The binder, a nanobody, covers a surface made mainly of two helices and nearby loops on an acylphosphatase from Actinomycetes. All structures and effects described here are predictions from a structural model and have not been verified by experiment. Residues are numbered sequentially along each chain, without antibody-specific numbering.

Target: MADQSADRPAPSRGCTTGRLLRVSGRVQGVFFRASTQSEAEDLSLTGWVRNTDQGDVEVLIGGQGPAVDALIRWCHRGPEKARVDHVDERGATDEELASLPASGFEIRR

Starting nanobody: EVQLVESGGGLVQAGGSLRLSCVASGITLGDYVNAWYRQPPGNERDWVATIGSKSTYYADSVKGRFTVSRDNAKNTLYLQMNSLEPEDTATYYCWDNREDIWGQGTLVTVSS

Structure prediction before any mutation:
């Protein structure tokens, strides 16, 4: 029994877990942004989603780890009309974390 | 004073089933966001399942075998685990988004 992390909750409050996703495939024009917003609201997450000029969808997700994990999983499937080919995932930068809305999940341009 | 208490863990043979419970006190779970996480021995914590206000979400490794649910009359979160395999051996924790708290965990050991 050497791992202290087994006895302690993951840290969370005031230290929002931020992830940035780039979702590629047939993902624009299929209600991806609206659907992402709806799922994020179900999960009480903050962040934003936008279409990129390259035809991808970009999602910045902020919140608590278990809820963030759920939205990331959903993004691998997307809404019914989408075909998700790849999800590139990374930790959010400090500037991206600062860009999170105070509450809610926004559709951005 | 806000607490989550897991129970229902134990030793089970591969292919068996267990139902974990997580009873909340000091807070009403309601239709907020709750989750199950697990930590296999000597490994990082893995997300298992999340229940939101209207939908449920599962890790690929458990989808189709595990079901998360919430009974608000009993202020309890559940995880029904079927078709258990040795790789499911872990300490399972429940989580509440509103208070951002975890329970103490309940150990599940799946033997071959």
């Amino acid at each position: 029994m050497a791992d202290q992390s087994a006895d302690r909750p993951a840290p969370s409050r005031g230290c929002t877990t931020g992830r940035l996703l780039r979702v590629s495939g047939r993902v624009q024009g299929v209600f991806f942004r609206a659907s992402t917003q709806s799922e994020a609201e179900d999960l009480s997450l903050t962040g934003w989603v936008r279409n990129t000029d390259q035809g991808d969808v970009e999602v910045l997700i902020g919140g608590q780890g278990p809820a963030v994990d759920a939205l990331i999983r959903w993004c691998h499937r997307g809404p019914e009309k989408a075909r998700v080919d790849h999800v590139d995932e990374r930790g959010a930068t400090d500037e991206e974390l600062a860009s999170l809305p105070a509450s809610g999940f926004e559709i951005r341009r | 004073e806000v607490q989550l208490v897991e129970s229902g863990g134990g030793l089970v043979q591969a292919g068996g089933s267990l139902r974990l419970s997580c009873v909340a006190s000091g807070i009403t779970l309601g239709d907020y966001v709750n989750a199950w996480y697990r930590q296999p021995p000597g490994n990082e914590r893995d997300w298992v399942a999340t229940i939101g206000s209207k939908s449920t979400y599962y890790a690929d490794s458990v989808k189709g075998r595990f079901t998360v649910s919430r009974d608000n009359a009993k202020n309890t979160l559940y995880l029904q685990m079927n078709s258990l395999e040795p790789e499911d051996t872990a300490t399972y924790y429940c989580w509440d988004n509103r208070e951002d708290i975890w329970g103490q965990g309940t150990l599940v050991t799946v033997s071959s």

At the outset, the binder's CDR2 lies against target E39, D42 and L43, its framework meets target P66, D69, A70 and R73, and its CDR3 reaches target R13 and Q64. Mutations always refer to the binder. Each variant is built from and compared with the working design, the best one so far.

Our model suggests that V33->Y/Y57->L/Y58->D severely hinders recognition of the target. Beforehand, V33 in CDR1 rests on target L43, while Y57 in CDR2 hydrogen-bonds to target E39 and D42 and its neighbor Y58 only grazes target R73. Leucine cannot make those bonds, and tyrosine may crowd L43, but the variant has no reliable pose in which to separate these effects.

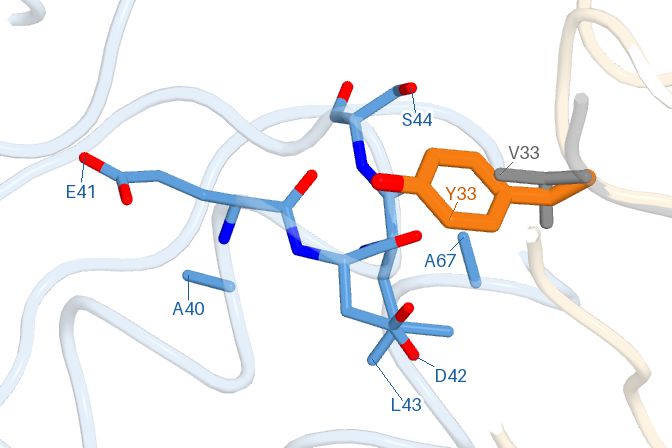
V33->Y, overlaid on the earlier pose near target D42, L43 and S44, with the old side chain gray, the new one orange and target residues blue. Dashes in these pictures mark polar contacts in a single prediction; the text goes by what most predictions agree on, which may be fewer bonds.

The G52->F/Y58->N/N97->K variant's affinity is estimated to be far below that of the working design. G52 in CDR2, Y58, and N97 in CDR3 previously make only slight contact with the target, yet the model now cannot place the binder with confidence. A phenyl ring may not fit where glycine sits beside target D42, although any of the mutations could contribute.

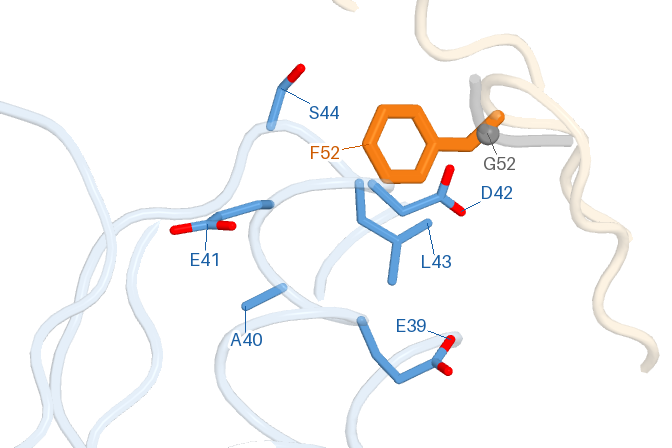
G52->F, overlaid on the earlier pose near target E41, D42 and L43.

As the model sees it, Y32->S is a gain for binding, and it enters the working design. Neither side chain at this CDR1 position touches the target consistently, so the contacts do not explain the improvement.

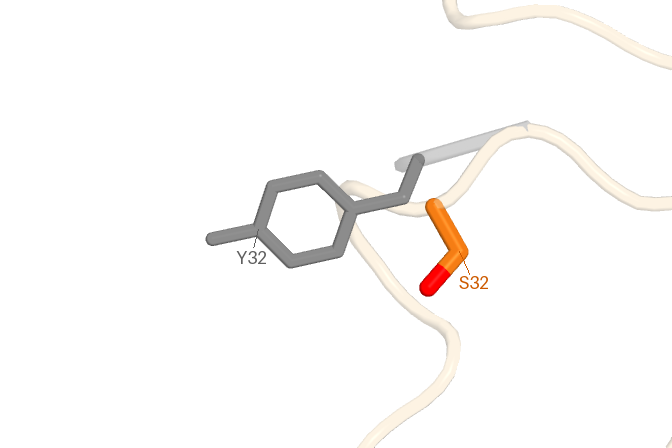
Y32->S, with the old binder overlaid on the new pose and no target residue close enough to draw.

Taken together, G52->R/S53->R/K54->Y are predicted to disfavor binding strongly. In the working design, this stretch of CDR2 holds target D42 through hydrogen bonds from the backbones of S53 and K54 and the side chain of S53. The variant has no dependable pose. Arginine would seem to suit an acidic surface, but the added bulk may keep the loop's backbone from approaching it.

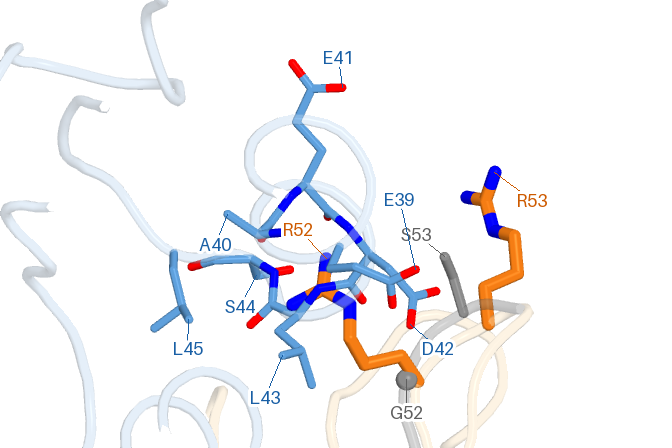
G52->R and S53->R, overlaid on the earlier pose near target E39, E41, D42 and L43.

Bearing T50->F, the binder is expected to bind much less strongly. T50 in CDR2 hydrogen-bonds to the backbone of target P66 and packs against target A70. Phenylalanine lacks the hydroxyl and is probably too large for this space, and no convincing complex emerges.

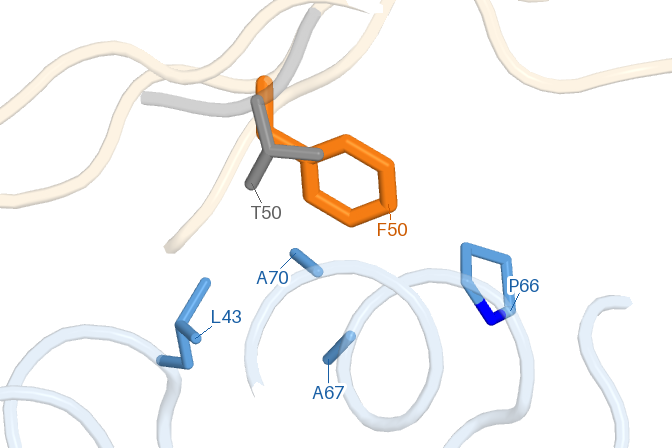
T50->F beside target L43, P66, A67 and A70.

Relative to the working design, T50->S seems to disfavor complex formation sharply in the model. Serine keeps the bond to target P66 but loses the packing on target A70, and a new contact between framework R45 and target P9 does not compensate. Both variants at position 50 suggest that threonine offers a useful pairing of a hydroxyl with a small nonpolar group.

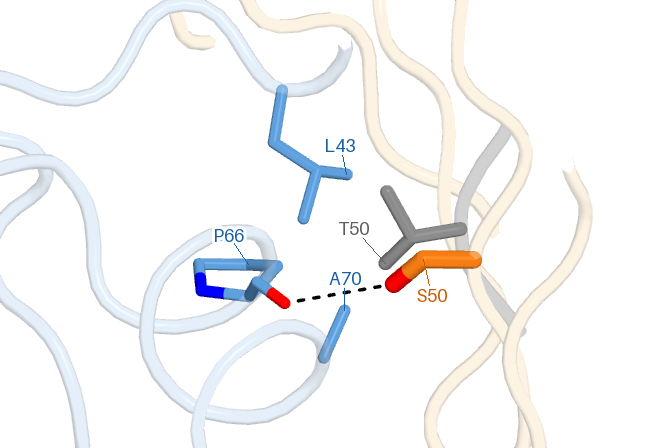
T50->S beside target L43, P66 and A70.

Our model suggests that Y57->M/Y58->L/W95->Y greatly impairs recognition. Methionine gives up the hydroxyl with which Y57 engages target E39 and D42, and tyrosine shrinks the CDR3 ring that lies on target Q64 and P66. The pose becomes uncertain, and the loss cannot be assigned to one mutation.

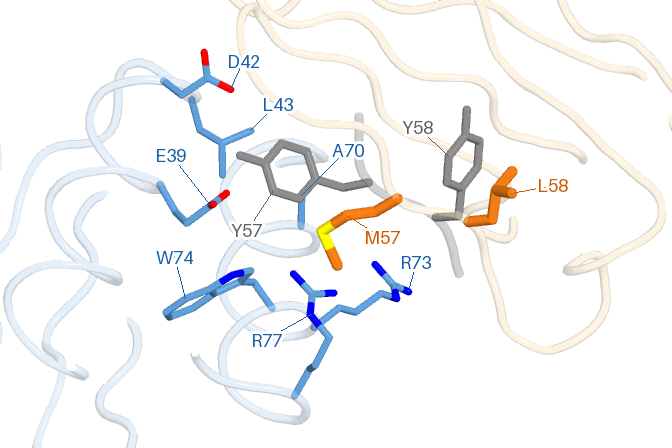
Y57->M and Y58->L near target E39, D42, L43, R73 and W74.

For Y57->F/N97->S/D100->E, the estimated affinity is far lower than that of the working design. F57 still packs on target L43 and A70, but loses the hydrogen bonds to E39 and D42 and the contact with W74. In CDR3, S97 preserves a backbone bond to target Q64, and position 100 trades contact with target G14 for a hydrogen bond to Q64. The missing donor at position 57 is a plausible cause, though it is not tested alone.

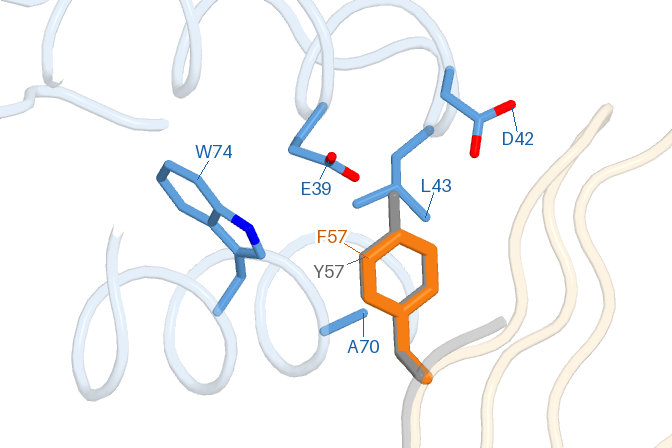
Y57->F beside target E39, D42, L43, A70 and W74.

By the model's account, G30->K/S53->L/S55->R is a gain for binding, and all three mutations are carried forward. In CDR2, S55 offers only a backbone bond to target D42, whereas R55 adds a salt bridge to target E39 and hydrogen bonds to target S38. L53 replaces serine's side-chain bond to D42 with packing and keeps the backbone bonds. Elsewhere, binder D100 gains contact with target Q64, while position 30 in CDR1 makes no lasting contact before or after. The arginine suits this acidic helix, but the credit belongs to the set.

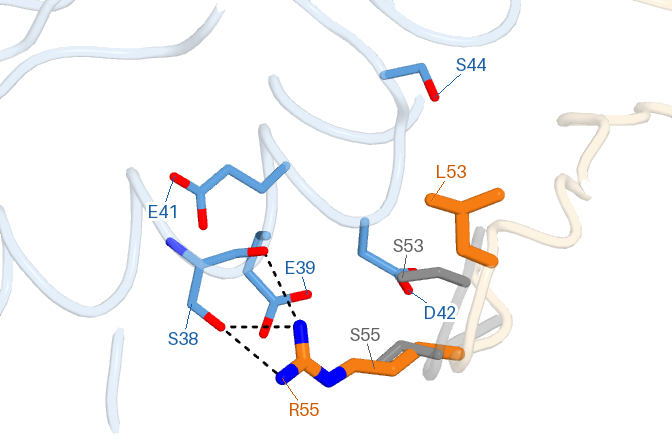
S55->R and S53->L beside target S38, E39, E41 and D42.

Taken on its own, N97->Q is predicted to favor binding, and it is retained. The backbone bond from N97 to target Q64 gives way to hydrogen bonds with the backbone of target L43 and S44, perhaps because glutamine reaches farther. The pose also shifts: binder A35 and W47 settle onto target P66, while W95 and D100 stop packing on Q64. The benefit may therefore extend beyond the new bonds.

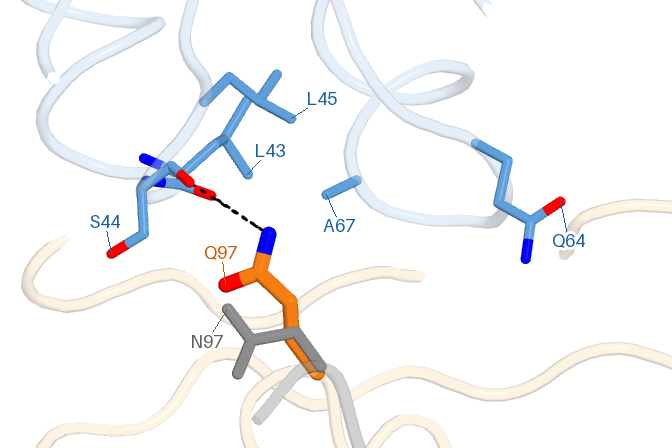
N97->Q near target L43, S44, L45, Q64 and A67.

With Y57->R, the binder is expected to bind more strongly, and this variant becomes the working design. Arginine turns tyrosine's hydrogen bonds to target E39 and D42 into salt bridges and still packs on L43, though no longer on A70. The pose moves again, bringing binder Q97 onto target A67, taking binder A35 and W47 off P66, and breaking the bond from framework Y37 to target D69. A long, positively charged donor facing the carboxylates probably outweighs these losses.

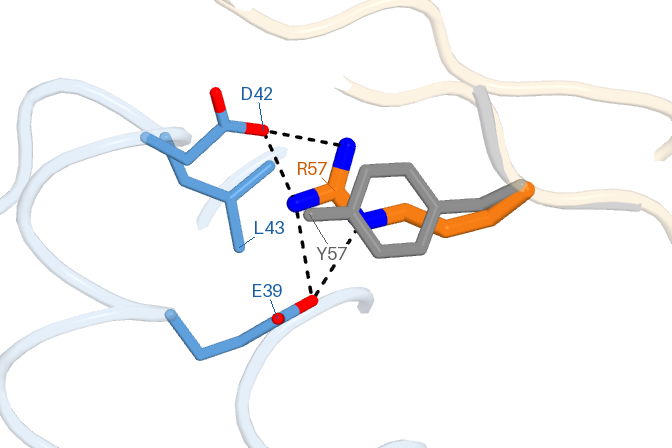
Y57->R beside target E39, D42 and L43, with the old binder overlaid on the new pose.

Relative to the working design, the reversion Q97->N seems to leave predicted complex formation essentially unaffected, and Q97 stays. Asparagine loses the bonds to target L43 and S44 and the packing on A67, only brushing S44 and Q64. Glutamine's earlier advantage may thus depend on context, mattering less once R57 is present.

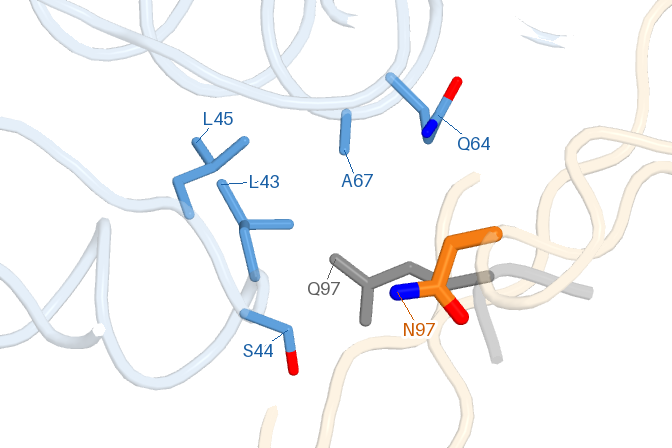
Q97->N near target L43, S44, L45, Q64 and A67.

Our model suggests that R55->Q has little effect on recognition, and R55 is kept. In a shifted pose, glutamine gives up the bonds to target S38 and replaces the salt bridge to E39 with a hydrogen bond, while preserving the backbone bond and packing on D42. A positive charge here appears dispensable in this design.

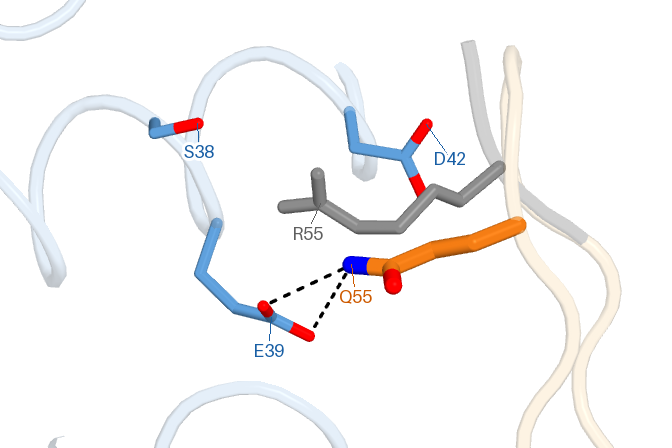
R55->Q beside target S38, E39 and D42.

The G52->L variant's affinity is estimated to fall far short of the working design's. Glycine makes only glancing contact with target D42, yet this single mutation leaves no credible pose. Every larger residue tried here accompanies a large loss, suggesting that CDR2 needs either the clearance or the backbone conformation that glycine allows.

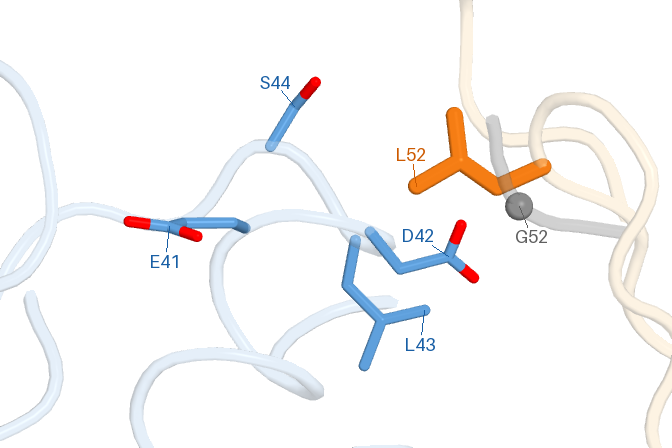
G52->L, overlaid on the earlier pose near target E41, D42, L43 and S44.

In the model's view, R55->G is a major loss for binding. It removes the side chain that engages target S38, E39 and D42, and the binder can no longer be placed reliably. Since glutamine serves about as well as arginine and earlier designs dock with serine, lost charge is unlikely to be the whole reason. Glycine may also loosen the loop.

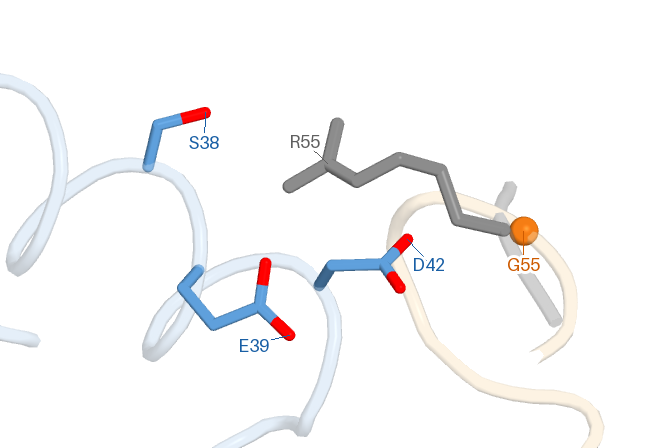
R55->G, overlaid on the earlier pose near target S38, E39 and D42.

By itself, V33->S is predicted to disfavor binding heavily. Valine packs on target L43, whereas the smaller, polar serine makes no stable contact. The pose shifts, binder R55 loses its bond to the backbone of target S38, and framework K63 moves away from the like-charged target R77. The small hydrophobic contact may help position the wider interface.

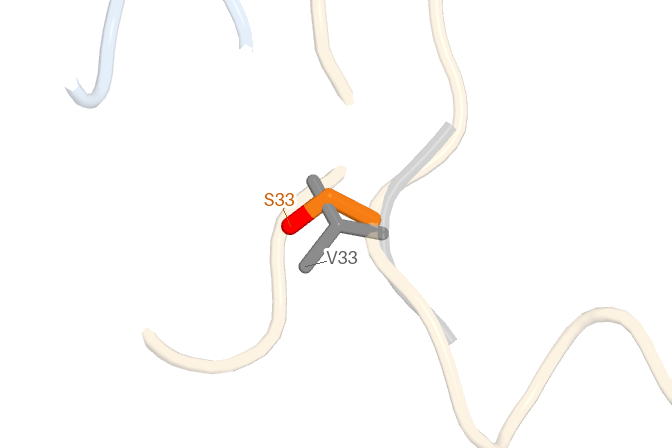
V33->S, with the old binder overlaid on the new pose and no target residue close enough to draw.

Carrying V33->K/R57->N/D100->R, the binder is expected to bind far more weakly. Lysine puts a charge where valine meets target L43, asparagine cannot form the salt bridges to E39 and D42, and arginine replaces a residue that only skims target S12. Either of the first two could matter, but the pose is too uncertain to tell.

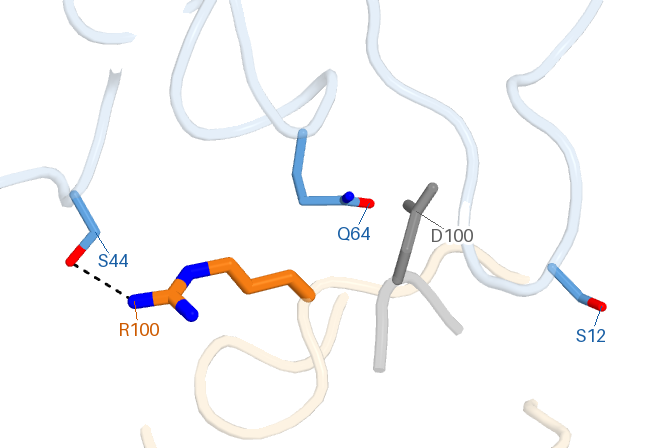
D100->R near target S12, S44 and Q64.

The best design overall carries G30->K/Y32->S/S53->L/S55->R/Y57->R/N97->Q. Its interface is modelled with confidence, and it is predicted to bind far better than the starting nanobody.

Final nanobody: EVQLVESGGGLVQAGGSLRLSCVASGITLKDSVNAWYRQPPGNERDWVATIGLKRTRYADSVKGRFTVSRDNAKNTLYLQMNSLEPEDTATYYCWDQREDIWGQGTLVTVSS

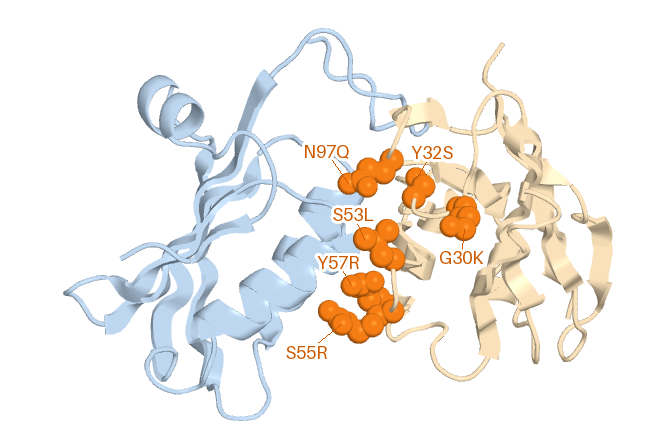
The whole final complex, with the target pale blue, the binder pale orange and side chains that differ from the start shown as orange spheres.

The predictions favor a binder whose CDR2 closely follows the target's acidic helix. Backbone bonds from binder positions 53 to 55 hold target D42, arginine at 57 pairs with E39 and D42, and a long polar side chain at 55, either arginine or glutamine, reaches E39. Alongside these, the model favors a compact hydrophobic residue such as valine at 33 against target L43, glycine at 52 and threonine at 50, although T50 is tested only before the pose shifts. Binder Y37, W95 and W102 cover target P66 with aromatic rings, but their individual importance is untested. Serine is preferred to tyrosine at 32 for reasons the contacts do not reveal, and position 97 ultimately accepts glutamine or asparagine.

The predictions argue against bulk at 52, a larger ring or a smaller side chain at 50, glycine at 55 and serine at 33. Replacements at 57 that cannot engage both carboxylates also look unfavorable, though they are seen only alongside other mutations.